# Fitting a nanobody to a bacterial DUF1993 protein

The target is a bacterial protein containing a DUF1993 domain, and the sequence used here may cover only that domain. The site combines a loop running into a helix, that helix's exposed face, and the loop that follows it.

Target sequence: MTLSMYQASVPVFLRALSNLQHVLRKGEAHAEARKYDPTLLLQGRLTVDMLPLTRQVQIATDMAKNGCARLAGVDPLKFEDNETSFAELHARIDRAVEYIKSFKAAQIDGSETRAVTIKTRSGEQHFEGEGYLLHFVIPNLFFHCTTAYAILREAGADLGKIDFIGKS

The binder is a 120-residue nanobody, which starts as: EVQLVESGGGLVQPGGSLRLSCTTSTSISTILVMGWYRQAPGKQRELVASIKHNGNTDYADSMKGRFTISRDNARNTVFLEMNNLTTEDTAVYYCNARRFGRRGGLDSYWGQGTQVTVSS

The two are predicted to dock like this:
Amino acid sequence: MTLSMYQASVPVFLRALSNLQHVLRKGEAHAEARKYDPTLLLQGRLTVDMLPLTRQVQIATDMAKNGCARLAGVDPLKFEDNETSFAELHARIDRAVEYIKSFKAAQIDGSETRAVTIKTRSGEQHFEGEGYLLHFVIPNLFFHCTTAYAILREAGADLGKIDFIGKS
Amino acid sequence: EVQLVESGGGLVQPGGSLRLSCTTSTSISTILVMGWYRQAPGKQRELVASIKHNGNTDYADSMKGRFTISRDNARNTVFLEMNNLTTEDTAVYYCNARRFGRRGGLDSYWGQGTQVTVSS
């Protein structure tokens, strides 16, 4: 038995996004307990040339959403990047989850050799589906989820690794 | 807001064919579901066909095999190919678009409609 492309993608993405929501809730609760406006956390960044929390969440949702669509051979649904509150970031994650769940295993399985071309800031990158999933989507998804975690933890939120990984 | 403009309606003989078009003012890449609905005089508006952004289609049972929905992302256009038309297909045909609302749920947008008349 081998791991299918669907099993290596959709369940992994959904779990990562669920854990991201949990991390965000704890970050918001921290601001509320300390009696400051939680929207101040949205501007937080680990250093001056790294992206703020809002952008980390936006990119994390895009990695999962676009990764799923491209493995399925579909151009991804576009989300606007206009969130200004934790509530709107949660709604974005909910939309990404709903979209990802709309894809069936039959659309994604067999995509190991599917040609995927993406445009990045450094130009076009060309992949096959397996390499795209394992070496581009998954690392980027967790990079941005971890960075969101780290921004909130650095701001004093009561977060540990279990919050990031989730409980079994 | 999303504006929708239907075209392609008209008068056709029973057994004939028509192609309806719906063009969106906003990039179709932001729209989750496009659909065609129809409303005959004195009747409720009913689904004819829909197409999701992921390519999945849905058809009302009475339209299966006769009607085909498709989309052209480059032209921001959705088509309805209607074949083997009968007088029961006479109605105003409406284009519908649905996309995620900023705070959740789905926002729904309608065109003004295009008349299809099937008569001998």
């Amino acid at each position: 038995m081998t791991l299918s492309m669907y099993q290596a993608s959709v369940p992994v993405f959904l779990r990562a996004l669920s854990n991201l929501q949990h991390v965000l809730r704890k970050g918001e609760a921290h601001a509320e307990a300390r009696k400051y406006d939680p929207t101040l956390l949205l501007q937080g960044r680990l250093t001056v040339d790294m992206l703020p929390l809002t952008r980390q969440v936006q990119i994390a949702t895009d990695m999962a959403k676009n990764g799923c669509a491209r493995l399925a051979g579909v151009d991804p649904l576009k989300f606007e990047d206009n969130e200004t509150s934790f509530a709107e970031l949660h709604a974005r994650i909910d939309r990404a989850v709903e979209y990802i769940k709309s894809f069936k295993a039959a659309q994604i399985d067999g995509s190991e050799t599917r040609a995927v071309t993406i445009k990045t800031r450094s130009g076009e990158q060309h992949f096959e589906g397996e390499g795209y999933l394992l070496h581009f989507v998954i690392p980027n998804l967790f990079f941005h989820c971890t960075t969101a975690y780290a921004i909130l933890r650095e701001a004093g939120a009561d977060l540990g690794k279990i919050d990031f990984i989730g409980k079994s | 807001e999303v504006q929708l403009v239907e075209s392609g309606g008209g008068l056709v003989q029973p057994g004939g064919s028509l192609r309806l078009s719906c063009t969106t003012s906003t990039s179709i890449s932001t729209i989750l579901v496009m659909g065609w609905y129809r409303q005959a005089p004195g009747k409720q508006r009913e689904l004819v066909a829909s197409i999701k952004h992921n390519g999945n289609t849905d058809y009302a049972d009475s339209m299966k095999g006769r009607f085909t929905i498709s989309r052209d992302n480059a032209r921001n256009t959705v088509f309805l190919e209607m074949n083997n038309l009968t007088t029961e297909d006479t109605a105003v045909y409406y284009c519908n678009a649905r996309r995620f609302g900023r705070r959740g749920g789905l926002d729904s947008y309608w065109g003004q409609g295009t008349q299809v008349t099937v008569s001998s």

Residues are numbered sequentially along each chain, not by an antibody scheme. All structures here are computed, and every verdict on binding comes from a predicted score, not a measurement. Each candidate is made from the best design so far, the parent sequence, and compared with it.

## CDR1 and CDR2 against the target's loops

What does p.Asn56Leu do in CDR2, where the binder's Asn56 only grazes target Ser102? The mutation is predicted to be harmless but no help, so the parent sequence stays. Leucine merely brushes target Gln107, probably burying too little surface to matter.

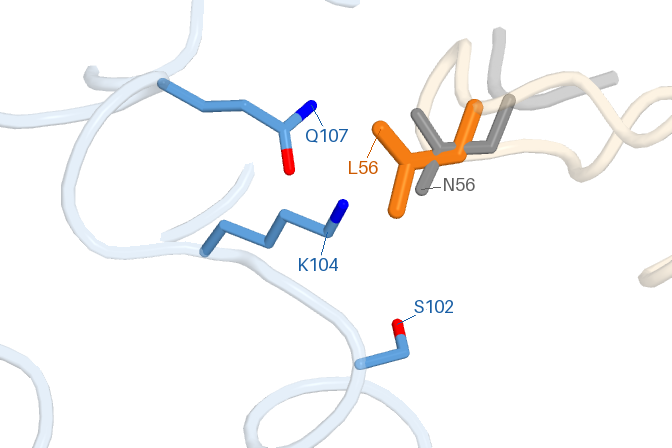
The p.Asn56Leu site with target Ser102, Lys104 and Gln107, showing the old side chain in gray, the new one in orange and target residues in blue. Throughout, dashed lines are the polar contacts of just the one model drawn; the text goes by what most predictions agree on, which may be fewer bonds.

How does p.His53Trp fare? This CDR2 histidine rests on target Pro76 and Leu77 and hydrogen-bonds to Tyr99 and the Asp75 backbone. The candidate is expected to be a much weaker binder and is dropped. It cannot be placed reliably on the target, perhaps because the larger ring cannot reproduce histidine's fit and hydrogen bonds.

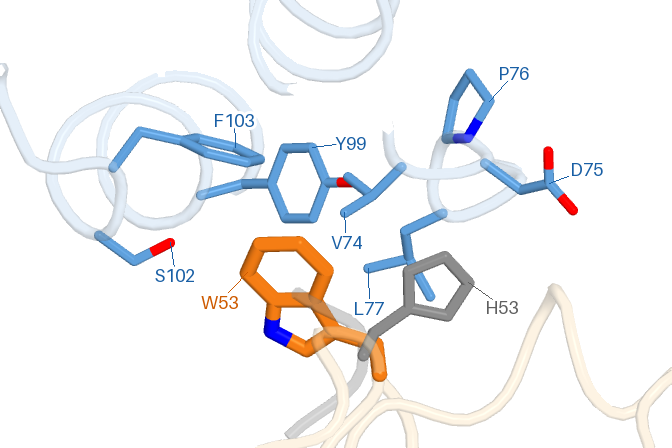
The p.His53Trp site with target Asp75, Pro76, Leu77 and Tyr99.

What about p.Ser29Val in CDR1, where serine makes a backbone-to-backbone hydrogen bond with target Lys78? The result is inferior by the score and is set aside. No dependable pose emerges, though a branched, nonpolar side chain might disturb the loop shape behind that bond.

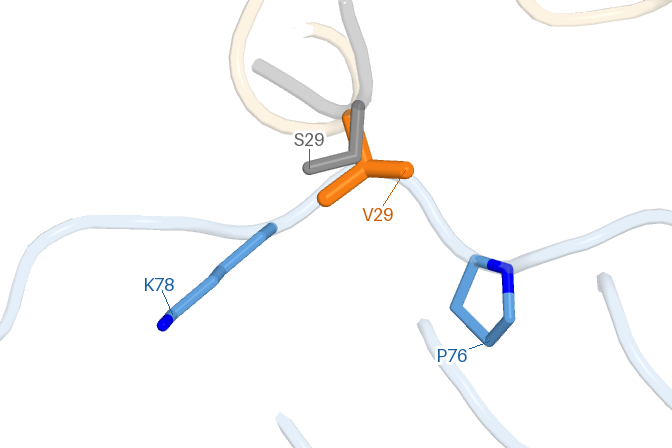
The p.Ser29Val site with target Pro76 and Lys78.

What happens when p.Leu32Phe joins p.Asn54His? In CDR1, Leu32 hardly reaches target Leu77 and Tyr99, while CDR2's Asn54 lies against target Phe103 and hydrogen-bonds to the side chain and backbone of Ser102. The pair is predicted to be helpful and enters the parent sequence.

Phe32 now presses against Leu77, Tyr99 and Ser102. His54 keeps asparagine's contacts, adds packing with Val74 and Ser102, and hydrogen-bonds to Gln107. Binder Lys52 settles against Ser102 and Asn56 bonds to Gln107, although His53 loses its bond to Asp75. The rings probably fill the site better, but this candidate cannot divide the credit.

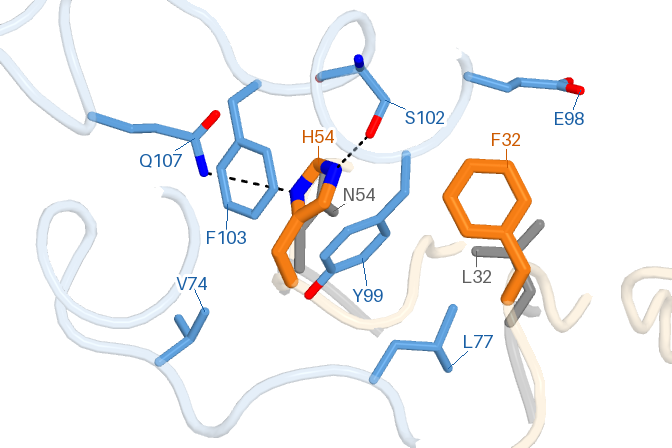
The p.Leu32Phe and p.Asn54His sites with target Val74, Leu77, Tyr99, Ser102, Phe103 and Gln107.

How do p.Ser29Asn and p.Gly101Asn behave together? Both old residues hydrogen-bond through their backbones, Ser29 to target Lys78 and CDR3's Gly101 to target Arg95. This candidate is expected to be a stronger binder, and both mutations carry forward. The two bonds persist and His53 gains packing on Tyr99, while binder Arg102 loses packing on Glu88 and a backbone bond to Arg95. These shifts do not clearly explain the gain, and neither mutation can claim it alone.

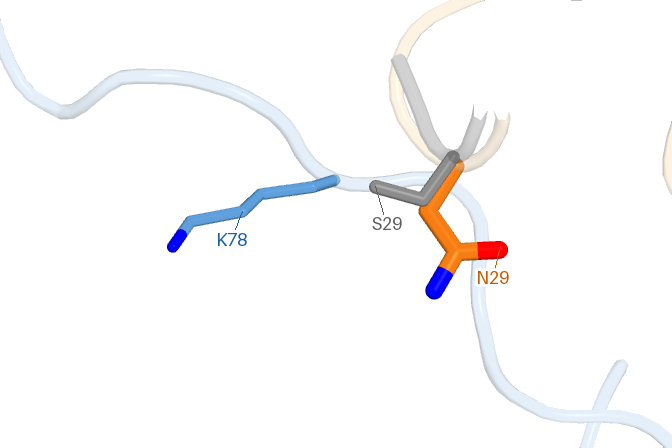
The p.Ser29Asn site with target Lys78.

What comes of p.His53Phe with p.His54Asn? His53 sits against target Pro76, Leu77 and Tyr99, hydrogen-bonding to the tyrosine, while His54 touches Phe103 and bonds to Ser102 and Gln107. The candidate is far inferior by the score, so both histidines stay. Its binding pose is unresolved. Asn54 was workable in the starting design, which casts suspicion on phenylalanine's inability to hydrogen-bond, but the two effects are not separated.

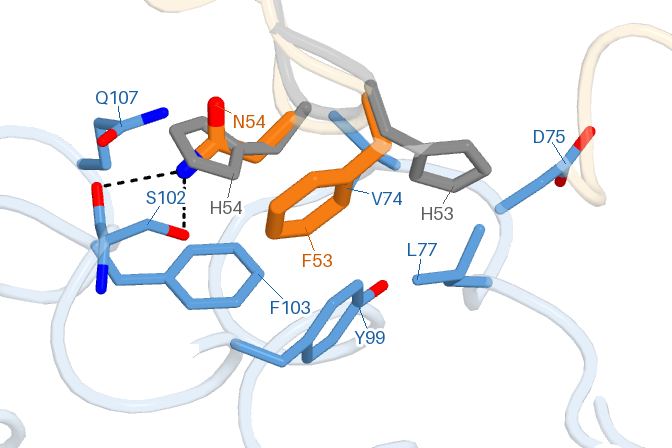
The p.His53Phe and p.His54Asn sites with target Leu77, Tyr99, Ser102, Phe103 and Gln107.

## CDR3 along the helix

Does p.Arg98Gln matter, at a CDR3 position with no lasting target contact? The score is essentially unmoved, and arginine is retained. Glutamine finds no steady partner either, suggesting that this charge contributes little here.

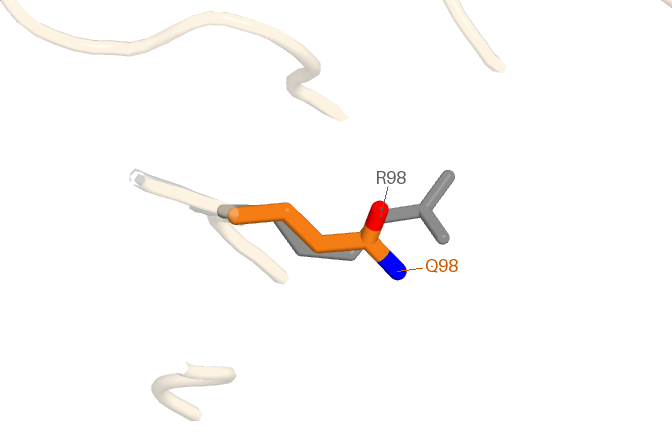
The p.Arg98Gln site, with no target residue near enough to draw.

What if p.Arg102Leu is combined with p.Leu106Arg? Binder Arg102 forms a salt bridge with target Glu88, lies along Asn82 and hydrogen-bonds to its backbone, whereas Leu106 just skims target Glu98. The combination is predicted to be harmful and is not kept. Leu102 lies against Asn82, Glu83 and Glu88, Arg106 forms a salt bridge with Glu98, and His54 loses a backbone bond to Gln107. The new bridge may not repay placing a nonpolar side chain beside two acids, though either mutation could be responsible.

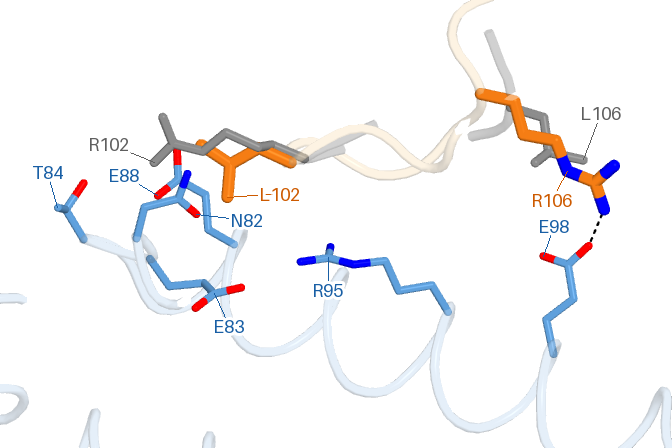
The p.Arg102Leu and p.Leu106Arg sites with target Asn82, Glu83, Glu88 and Glu98.

Where does p.Gly105Ser lead, given that this glycine has no consistent hold on the target? Predicted binding stays about level, and the parent sequence stands. Serine also stays clear of the target, so there seems to be room for it but nothing to gain.

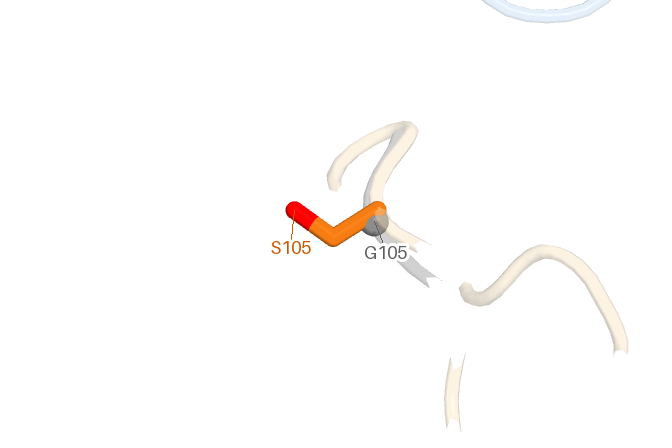
The p.Gly105Ser site, with no target residue near enough to draw.

How does the loop take p.Gly104Pro with p.Leu106Met? Gly104 lightly touches target Ala91 and Arg95, and Leu106 does the same at Glu98. A weaker binder is expected, so neither mutation is adopted. Proline grazes only Ala91, methionine still skims Glu98, and binder Arg102 regains packing on Glu88. The contacts explain little; proline may restrict the loop, or methionine may support it less well.

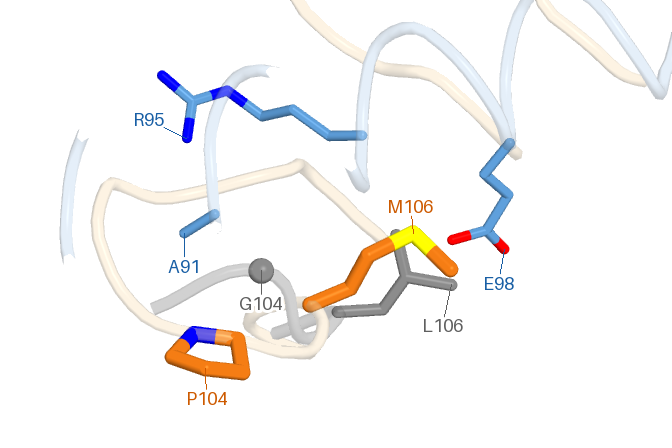
The p.Gly104Pro and p.Leu106Met sites with target Ala91, Arg95 and Glu98.

## Across the three binding loops

What is the effect of p.His54Tyr with p.Arg102Ser? Binder His54 engages target Ser102, Phe103 and Gln107, while Arg102 holds Asn82 and Glu88 at the other end of the site. The pair is predicted to be very harmful and is discarded. No trustworthy pose remains. Tyrosine may be too long for histidine's hydrogen bonds, and serine cannot form a salt bridge, so two anchors may fail at once.

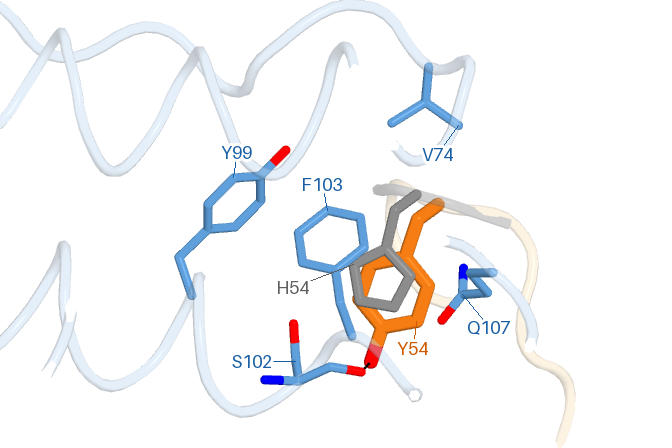
The p.His54Tyr site with target Val74, Tyr99, Ser102, Phe103 and Gln107.

What follows from p.Lys52Leu in CDR2, where lysine leans on target Ser102? This candidate is superior by the score and becomes the parent sequence. Leucine makes only glancing contact with Ser102, so added contact is not the explanation. Removing a charge that lacks an acidic partner on the target may help, or leucine may steady the loop.

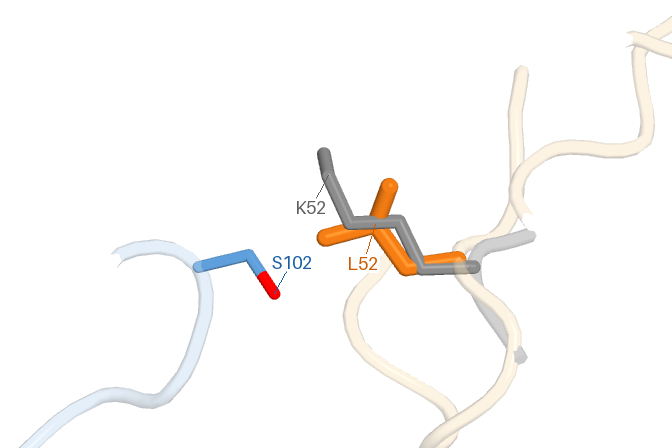
The p.Lys52Leu site with target Ser102.

What does the reversion p.Phe32Leu reveal? Phe32 currently spans target Leu77, Glu98, Tyr99 and Ser102. The candidate is expected to be a weaker binder, and phenylalanine stays. Leucine keeps only Tyr99, and binder Asn101 loses its bond to Arg95, although Phe100 picks up target Phe79. This single change supports a role for Phe32 itself, probably because its broad ring covers more of the patch.

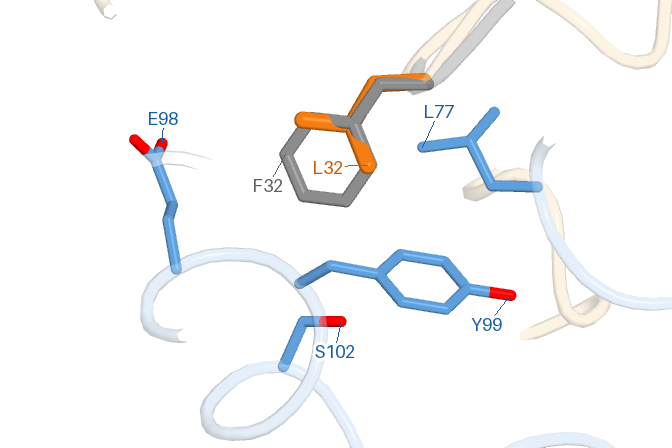
The p.Phe32Leu site with target Leu77, Glu98, Tyr99 and Ser102.

How does p.His53Val compare, replacing the ring that contacts target Pro76 and Leu77 and bonds to Tyr99? By the score it is inferior, so histidine remains. Valine still meets Leu77 and Tyr99 but gives up Pro76 and the hydrogen bond. Binder Phe32 also loses Leu77, and Asn101 its bond to Arg95. Taken with tryptophan and phenylalanine, this suggests the position needs a compact ring that can hydrogen-bond.

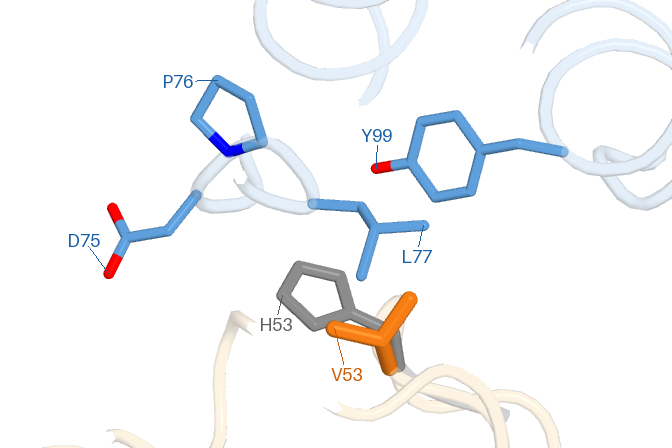
The p.His53Val site with target Asp75, Pro76, Leu77 and Tyr99.

And p.Leu106Gly, which removes a CDR3 side chain that scarcely meets target Glu98? It is predicted to be harmful, and leucine is kept. Glycine has no steady contact, binder Arg98 gains a salt bridge with Glu98, and Asn29 loses its backbone bond to Lys78. Leucine may help shape CDR3, an idea consistent with the arginine and methionine candidates, though each carried a second mutation.

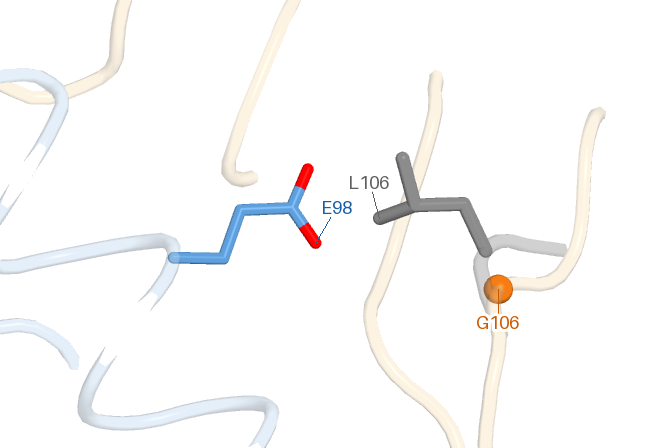
The p.Leu106Gly site with target Glu98.

## The whole interface

The best design carries p.Ser29Asn, p.Leu32Phe, p.Lys52Leu, p.Asn54His and p.Gly101Asn. It is expected to be a much stronger binder than the starting nanobody, though its modelled interface is only moderately confident.

Its sequence is: EVQLVESGGGLVQPGGSLRLSCTTSTSINTIFVMGWYRQAPGKQRELVASILHHGNTDYADSMKGRFTISRDNARNTVFLEMNNLTTEDTAVYYCNARRFNRRGGLDSYWGQGTQVTVSS

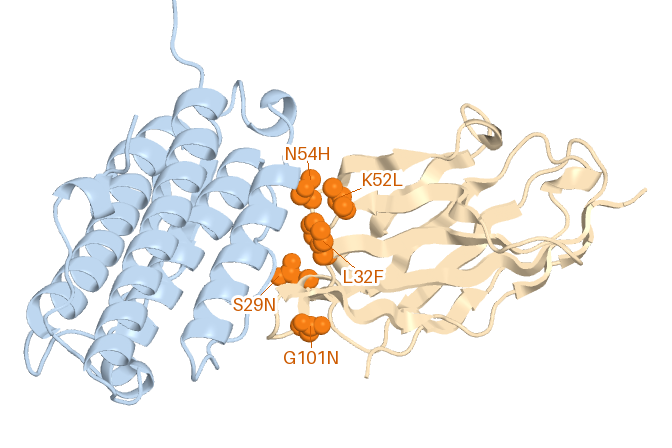
The final complex, with the target in pale blue, the binder in pale orange and side chains that differ from the start as orange spheres.

The predictions favor rings around target Leu77 and Tyr99: a broad phenylalanine at binder position 32 and a hydrogen-bonding histidine at 53. Phe100, never varied, also covers Leu77 and reaches Arg95 and Glu98. Leucine is preferred to lysine at binder position 52.

Polar contacts surround this core. Binder His54 bonds to target Ser102 and Gln107, Asn56 to Gln107, and Arg102 to Asn82 and Glu88. The backbones of Asn29 and Asn101 hold target Lys78 and Arg95, with Asn29 also bonding to Pro76 and Thr30 resting on Lys78. Support for the side chains at 54, 101 and 102, and for asparagine over serine at 29, comes only from paired mutations.

The predictions argue against replacing His53, shrinking Phe32, putting valine at 29 or stripping Leu106 to glycine, and they advise caution in removing Arg102's charge. Positions 56, 98 and 105 tolerate the substitutions tried. Above all, they favor preserving the ring packing and its surrounding hydrogen bonds, since neither candidate that gains a salt bridge to target Glu98 comes out ahead.